Side-chain substitutions in a minibinder against an RNA polymerase beta subunit

The target was DNA-directed RNA polymerase subunit beta from Nocardia amamiensis, possibly a single domain of it.

Target sequence: MDGETRRIALRAGAVAAVTVPERLGEIVHADISRQYLLGPVIAHGSCRWTILARPDDTGALAADSDIFTVLLRAAATIVPNGGEVVLPSPGDERSGYRRWVVALRDTFRPHISTVVHSIITCSRRSGS

Starting binder sequence: NRRVSLEEAREIVSRLRRKLYPDGEESEEAERFFDRLARGETVAMILSPDEMRLEFEDEDDGNRLTIRLDHNGNLLSATESFERRQ

Predicted structure:
Amino acid sequence: MDGETRRIALRAGAVAAVTVPERLGEIVHADISRQYLLGPVIAHGSCRWTILARPDDTGALAADSDIFTVLLRAAATIVPNGGEVVLPSPGDERSGYRRWVVALRDTFRPHISTVVHSIITCSRRSGS
Amino acid sequence: NRRVSLEEAREIVSRLRRKLYPDGEESEEAERFFDRLARGETVAMILSPDEMRLEFEDEDDGNRLTIRLDHNGNLLSATESFERRQ
């Protein structure tokens, strides 16, 4: 079976995603888990985590440059509409290059505003 | 579209970082993120009436960062995607 060598990708559009440094991702993961809103999370070999989310139906988040500034201060970025999120393949998981921190099991994903709020809150706490 | 030099990309990134961290409070993780992007081999600059778009590719991962700025250098958006390795 040659599925191990082929990357699998999810195209953003009906899916939103935010990518953060691994250390911040651990804190955000714990925060969202305490709220019982935890969804799929991917760890990449670049020490960055991608958190999958439900998109903002209004589009207001993507139009708000203040949000991008706050996120970028935390080295966090949004996966754009039409962008790809590469999912762990068996080959990726064997090599350790890309793995599920929280597996994709059902359709649940937190709303992107929940994820962004957690990132902002968690990144500010260290600098109080 | 036209490509910018690595030196130009470093200058643009340096200017953006100074705006993001005016008091020098950049975390170690942020420093690593921006340092890796400044090493990127491919930068495209796209000019339009309302914005400048910079595209960086991280050589190690193939991550593609797109930064949109207004003509005053203010951040409009910052997005990242992971491309399939060729």

All structures and binding outcomes described here were predicted computationally, and none was measured.

The first mutant combined Leu20Ala and Leu75Phe. Binder Leu20 had rested on target Leu72 and Arg73, and binder Leu75 on target Phe68, Thr69 and Leu72. Following these substitutions, the complex was predicted to show greatly impaired binding relative to the starting design, the initial incumbent. No reliable pose emerged. Shrinking one leucine and enlarging the other may have spoiled the fit against this target helix.

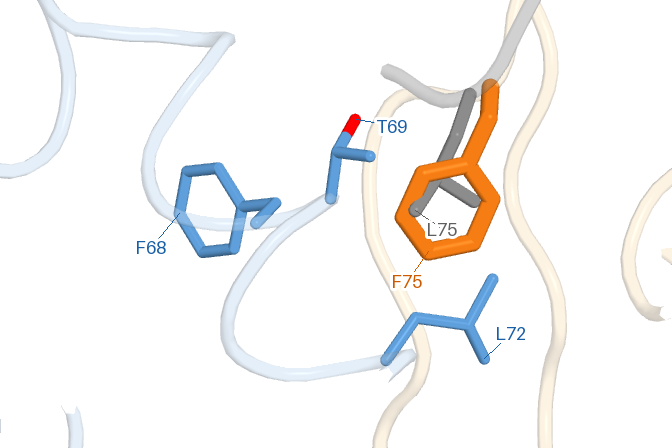
Leu75Phe beside target Phe68, Thr69 and Leu72, with the old side chain gray, the new one orange and target residues blue. Throughout, dashed lines are the polar contacts of just the one model drawn; the text follows the consensus of the predictions, so the two can differ.

Phe34Leu, Leu75Met, Leu76Ala and Glu80Gly came next. Binder Phe34 and Leu75 had shared target Leu72, while Leu76 grazed target Ser65 and Phe68. Binder Glu80 had a salt bridge to target Arg48, a hydrogen bond to Thr77 and backbone pairing with Ile78. The binder ended up far weaker in prediction, with no dependable placement. Glycine removes the carboxylate and tends to destabilize strands, making it a plausible contributor.

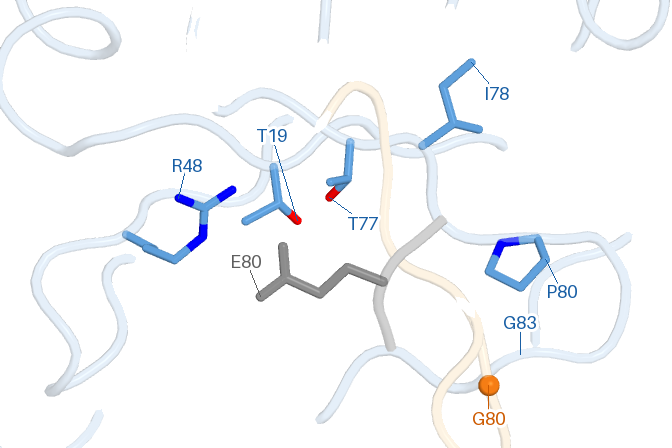
Glu80Gly overlaid on the incumbent's pose, near target Arg48, Thr77 and Ile78.

Glu25Ala and Leu76Tyr altered two marginal contacts, with target Arg73 and with target Ser65 and Phe68, respectively. The computed outcome was a decline. Ala25 had no stable partner, Tyr76 only brushed target Phe68, and binder Ser77 lost its packing there. Binder Glu29 gained a hydrogen bond to the target Arg23 backbone, apparently too little to compensate.

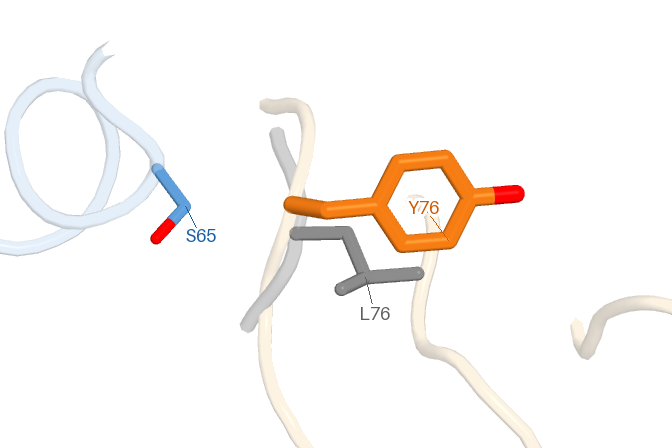
Leu76Tyr near target Ser65.

Arg32Glu was paired with Glu83Tyr. Binder Arg32 had no persistent target contact, whereas Glu83 lay close to the like-charged target Glu84. The complex showed improved predicted binding, and this mutant became the incumbent. Glu32 remained unengaged, and Tyr83 lightly touched target Glu84, Val86 and Arg98. Relief of charge repulsion was the likeliest explanation, although neither substitution was tested alone.

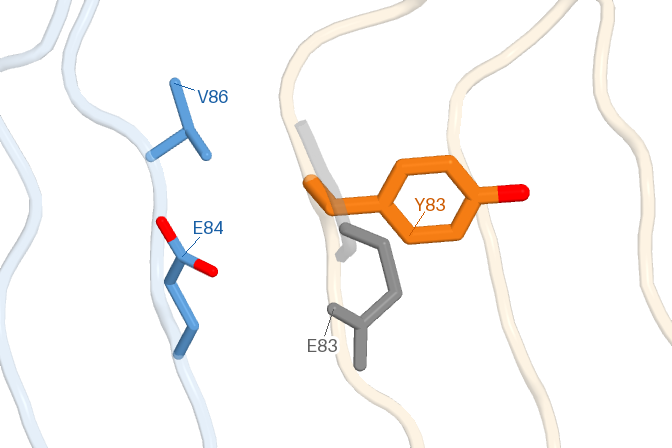
Glu83Tyr beside target Glu84 and Val86.

Leu16Trp and Phe33Arg replaced a leucine that skimmed target Leu72 and a phenylalanine lying against target Arg48, Leu72 and Ala75. With these swapped in, the binder was expected to be much weaker. It could not be placed with confidence. Arginine would bring positive charge beside target Arg48, and tryptophan might crowd the binder's helices.

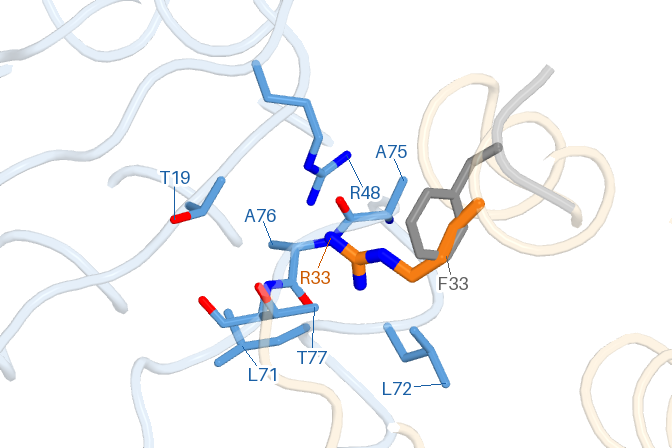
Phe33Arg overlaid on the incumbent's pose, near target Arg48, Leu72 and Ala75.

The next changes were Asp61Glu and Thr79Asp. Binder Asp61 had contacted target Ser46 and, through its backbone, Tyr97, while Thr79 lay against target Ile78 and Pro80. The modelled result was a decline. Glu61 kept its contacts, but Asp79 lost target Ile78, and binder Asp60 and Phe82 lost backbone hydrogen bonds. Aspartate, a poor strand former, probably suited this nonpolar patch less well than threonine.

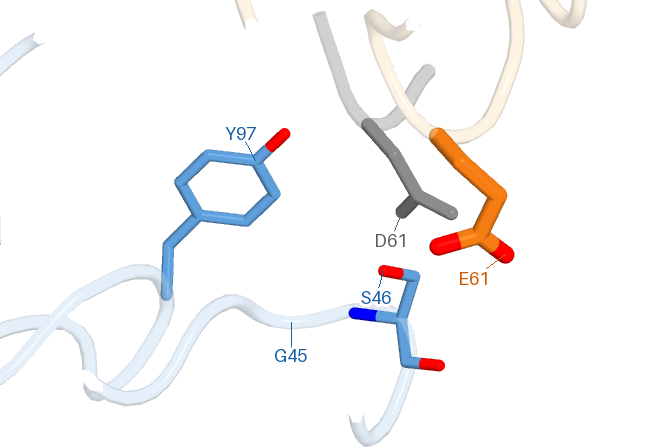
Asp61Glu beside target Gly45, Ser46 and Tyr97.

Phe82Thr accompanied Arg85Ala. Binder Phe82 had covered target Thr19 and His44 and paired with the Glu84 backbone, and binder Arg85 had leaned on target Tyr97. Predicted binding was severely impaired. Thr82 instead hydrogen-bonded to the target Val86 backbone, while Ala85 held no contact. Both smaller side chains gave up packing, which likely outweighed the new bond.

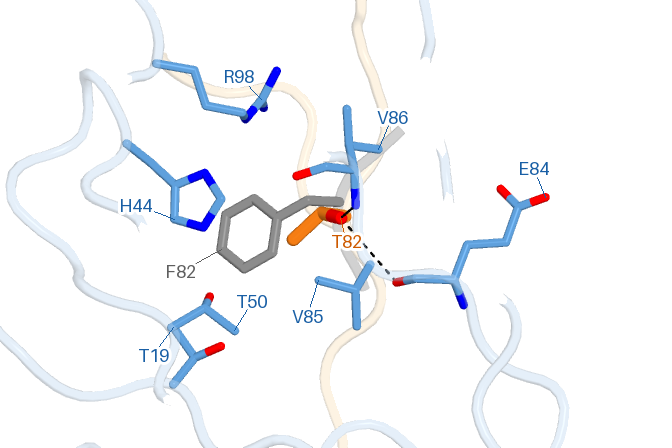
Phe82Thr among target Thr19, His44, Glu84 and Val86.

Phe33Asp and Arg85Ser replaced the ring against target Arg48, Leu72 and Ala75 and the arginine against target Tyr97. The binder came out far weaker in the calculation, without a credible pose. Although aspartate could attract target Arg48, both charges had now fared badly at binder position 33, suggesting a need for nonpolar surface.

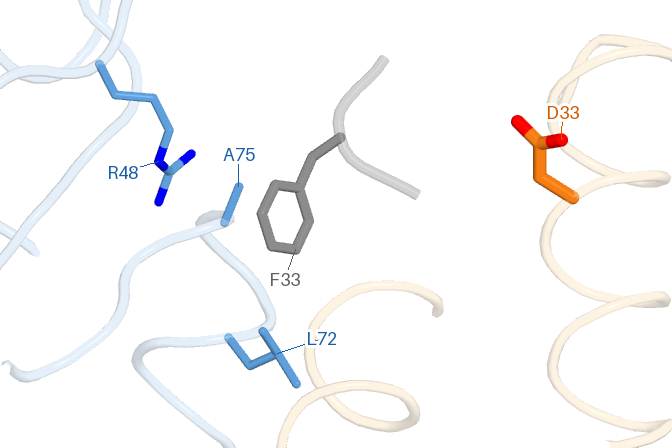
Phe33Asp overlaid on the incumbent's pose, near target Arg48, Leu72 and Ala75.

Another mutant carried Phe33Tyr, Asp60Glu, Leu76Thr and Ala78Val. Binder Phe33 and Ala78 had both met target Leu72, Asp60 had a backbone hydrogen bond to target Tyr97, and Leu76 was peripheral. The predicted outcome was a decline. Tyr33 kept target Arg48 and Ala75 but lost Leu72, Glu60 disengaged, and Val78 spread onto target Phe68 and Thr77. Binder Thr79 and Phe82 each lost a contact, so the added bulk may have displaced their strand.

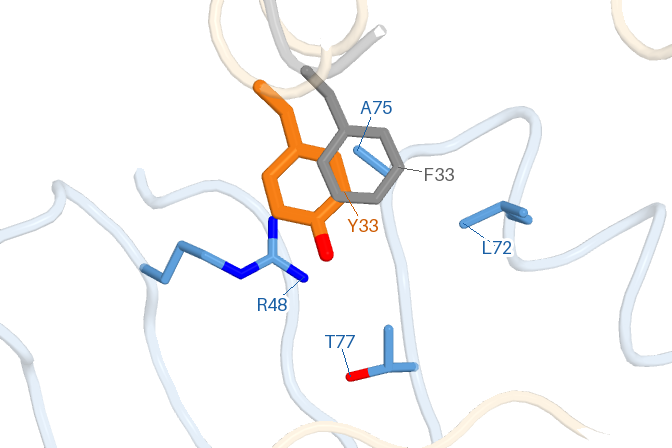
Phe33Tyr beside target Arg48, Leu72, Ala75 and Thr77.

Phe34Ser, Ser77Ile, Glu80Gln and Arg84Asn were made together. Binder Phe34 and Ser77 had touched target Leu72 and Phe68, and binder Glu80 and Arg84 had formed salt bridges with target Arg48 and Asp92, respectively. Following these substitutions, modelled binding was heavily impaired and the pose unresolved. Removing an aromatic contact and both ion pairs offered several inseparable explanations.

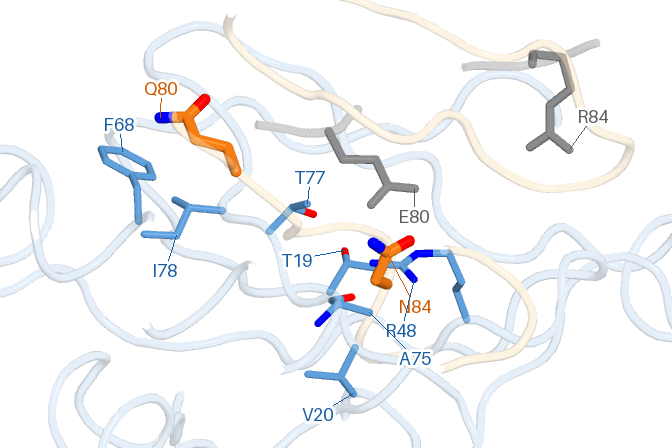
Glu80Gln and Arg84Asn overlaid on the incumbent's pose, with target Thr19, Arg48, Thr77 and Ile78.

Tyr21Leu was combined with Asp61Ser. Binder Tyr21 had lain against target Arg73 and hydrogen-bonded to its backbone, and Asp61 had contacted target Ser46 and Tyr97. The binder ended up a much weaker predicted partner. Leu21 retained packing but, lacking a hydroxyl, lost the bond, while Ser61 only skimmed target Arg7, Ser46 and Tyr97. Either loss could have mattered.

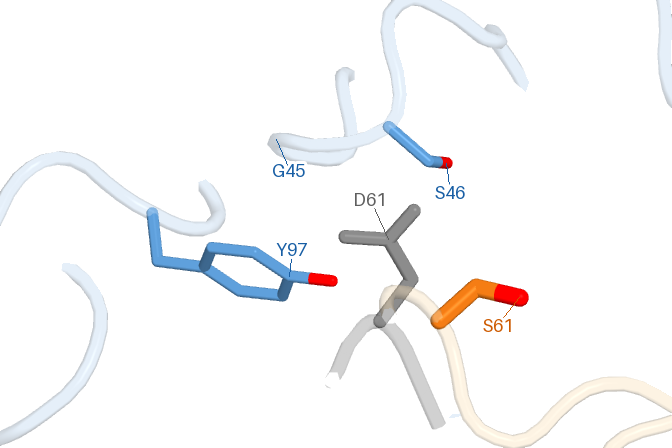
Asp61Ser near target Gly45, Ser46 and Tyr97.

Glu29Leu, Leu76Thr, Glu80Asp and Arg84Pro followed. Binder Leu76 made only glancing contact, but Glu29, Glu80 and Arg84 had been salt-bridged to target Arg23, Arg48 and Asp92, respectively. The computed effect was a steep decline, and no trustworthy pose was found. Two bridging charges were gone, and aspartate may have been too short to serve both target Arg48 and Thr77.

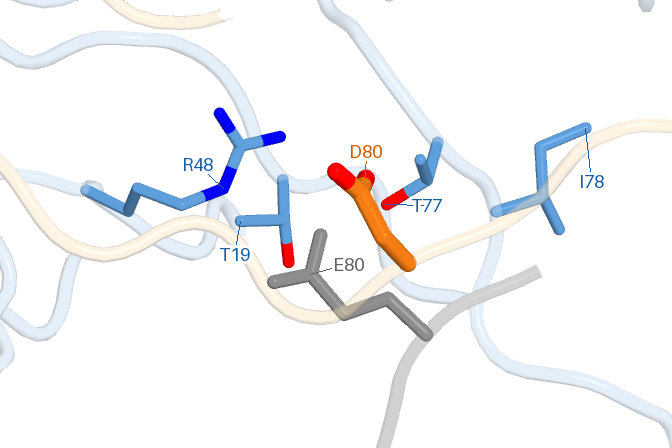
Glu80Asp overlaid on the incumbent's pose, near target Arg48, Thr77 and Ile78.

Val4Ala and Asp61Leu changed a residue with no steady target contact and one touching target Ser46 and Tyr97. The complex was predicted to bind better, and both substitutions passed into the new incumbent. Ala4 stayed uninvolved, while Leu61 settled against target Cys47 and Arg48, although binder Asp60 lost its bond to target Tyr97. Leucine probably offered nonpolar packing that aspartate, glutamate and serine could not, though its effect was not isolated.

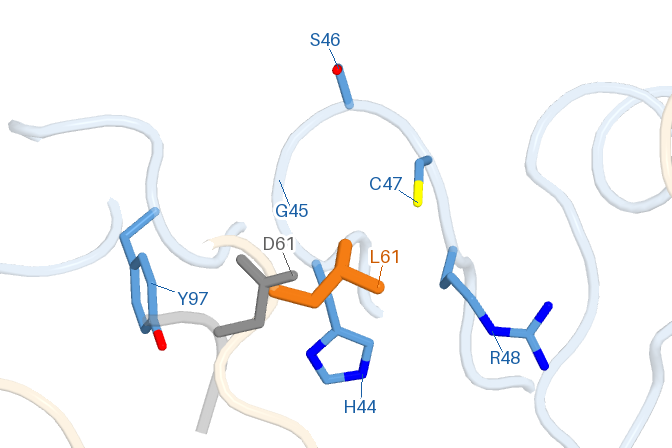
Asp61Leu beside target Ser46, Cys47, Arg48 and Tyr97.

Phe33Met, Arg36Lys, Asp60Glu and Glu80Pro were then introduced. Binder Arg36 and Asp60 had grazed target Cys47 and Tyr97, whereas Phe33 bore on target Arg48, Leu72 and Ala75, and Glu80 bonded to target Arg48, Thr77 and Ile78. The mutant was expected to bind far more weakly, and its position was uncertain. Proline lacks both a carboxylate and a backbone amide hydrogen, so it likely disrupted the salt bridge and strand pairing together.

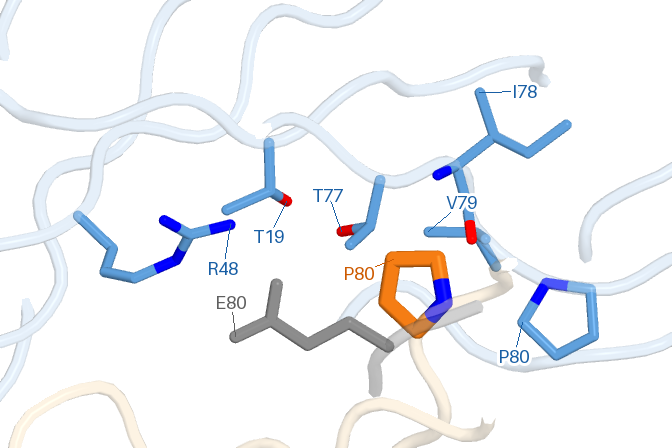
Glu80Pro overlaid on the incumbent's pose, near target Arg48, Thr77 and Ile78.

Glu28Asn and Glu29Lys altered two acids facing target Arg23. Binder Glu28 had barely reached it, while Glu29 formed a salt bridge and also touched target Pro21. The predicted outcome was a sharp decline. Neither new residue held a contact, and binder Arg36 moved near the like-charged target Arg48. Reversing the charge opposite target Arg23 probably turned attraction into repulsion.

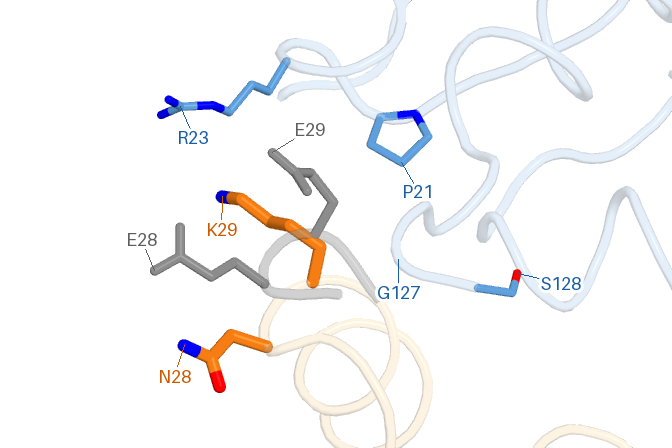
Glu29Lys and Glu28Asn near target Pro21 and Arg23.

Glu29Met and Phe82Tyr replaced the same salt-bridging glutamate and the ring on target Thr19 and His44. Modelled binding was essentially unchanged, and the incumbent was retained. Met29 lay along target Pro21, Arg23 and Leu24, and Tyr82 kept target His44 while hydrogen-bonding to Ser46. The salt bridge thus appeared dispensable here, perhaps offset by these new contacts.

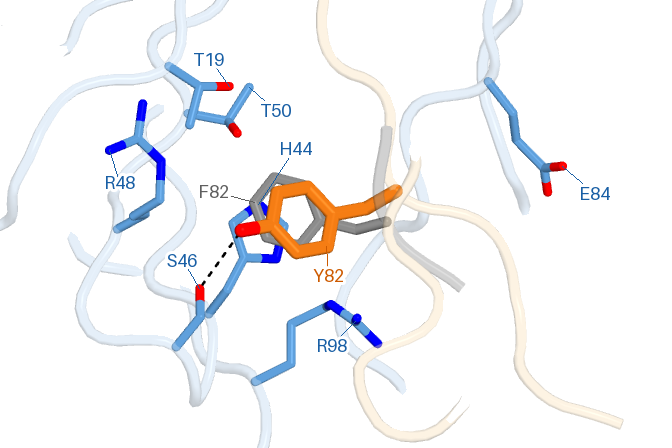
Phe82Tyr among target Thr19, His44 and Ser46.

Arg36His, Gly40Ile, Met45Ala and Ser77Thr formed the next mutant. Binder Ser77 had rested on target Phe68 and Arg36 had brushed target Cys47, while the other two had no lasting contact. The binder ended up stronger in prediction and became the incumbent. Of the four, only Thr77 touched the target, still at Phe68. Binder Ala78 gained backbone pairing with target Ile78, and Leu61 shifted from target Cys47 to Ser46. Threonine's preference for strands may have helped, but the same shifts occurred in the preceding mutant, so the contacts did not explain the gain.

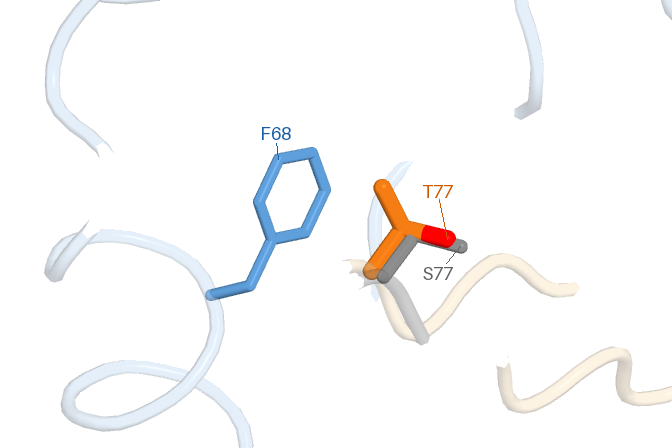
Ser77Thr beside target Phe68.

Leu20Lys, Tyr21Phe, Leu76Ile and Ala78Lys were applied together. Binder Leu20 and Ala78 had flanked target Leu72, Tyr21 had bonded to the target Arg73 backbone, and Leu76 had grazed target Phe68. The computed result was a large decline, with no convincing pose. Two lysines around an exposed leucine, together with the missing tyrosine hydroxyl, were plausible causes.

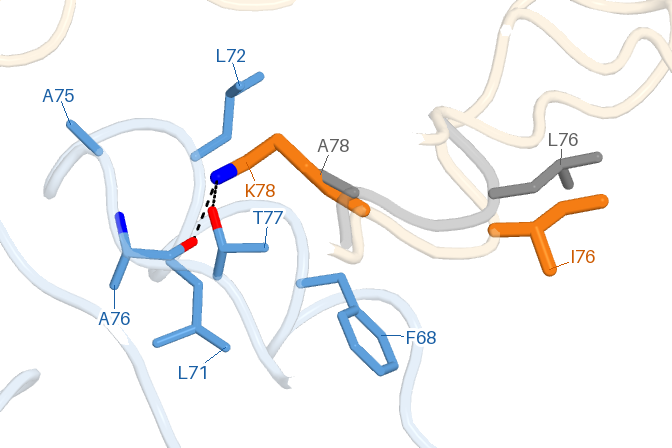
Ala78Lys and Leu76Ile overlaid on the incumbent's pose, near target Phe68, Leu72 and Ala75.

Glu29Leu, Ala30Arg, Asp60Gln and Glu80Gln were also combined. The binder's glutamates had bridged to target Arg23 and Arg48, while Ala30 had skimmed target Arg73 and Ala75, and Asp60 target Tyr97. Predicted binding was strongly impaired. Leu29 touched target Pro21 and Leu24, Gln60 made no contact, and Gln80 kept hydrogen bonds but no salt bridge. Arg30 approached target Arg73, and binder Phe34 lost target Leu72. Removing acids and adding a base likely conflicted with this arginine-rich surface.

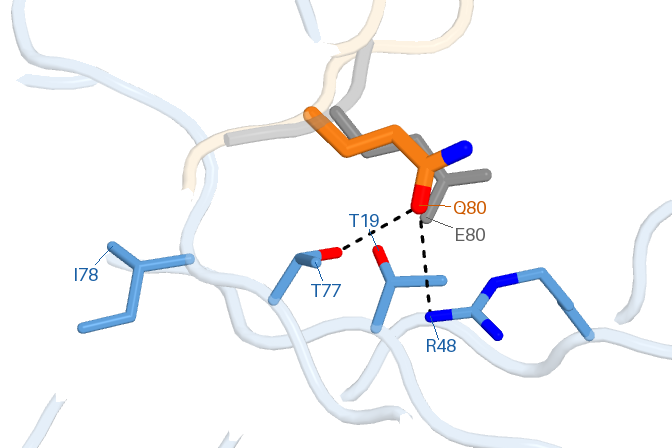
Glu80Gln beside target Arg48, Thr77 and Ile78.

The best design overall carried Val4Ala, Arg32Glu, Arg36His, Gly40Ile, Met45Ala, Asp61Leu, Ser77Thr and Glu83Tyr. It was predicted to bind far better than the starting design, with a confidently modelled interface.

Final binder sequence: NRRASLEEAREIVSRLRRKLYPDGEESEEAEEFFDHLARIETVAAILSPDEMRLEFEDEDLGNRLTIRLDHNGNLLTATESFYRRQ

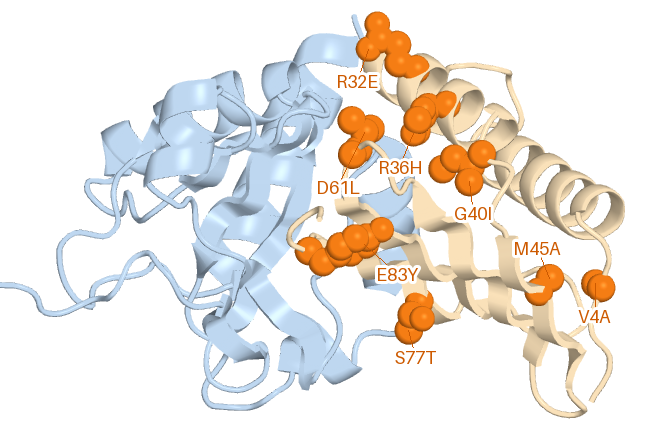
The final complex, with the target pale blue, the binder pale orange and side chains that differ from the start as orange spheres.

Although every substitution was tested in combination, the predictions favored a consistent arrangement. Target Leu72 and its helical neighbours were best covered by binder Leu20, Phe33, Phe34, Leu75 and a small Ala78, with Tyr21 bonding to the target Arg73 backbone. Along the binder strand, they favored threonine at 77 and 79, Glu80 to engage target Arg48, Thr77 and Ile78, and an aromatic ring at 82 against target His44. Leucine suited binder position 61, and neutral tyrosine suited position 83 near target Glu84. Binder Arg84 and Arg85 supplied partners for target Asp92 and Tyr97. Opposite target Arg23, binder Glu28 and Glu29 provided complementary charge, though methionine at 29 was tolerated alongside Tyr82. The predictions disfavored charges within the nonpolar patch, positive side chains facing target Arg23, Arg48 or Arg73, an acid beside target Glu84, and every tested replacement of binder Glu80.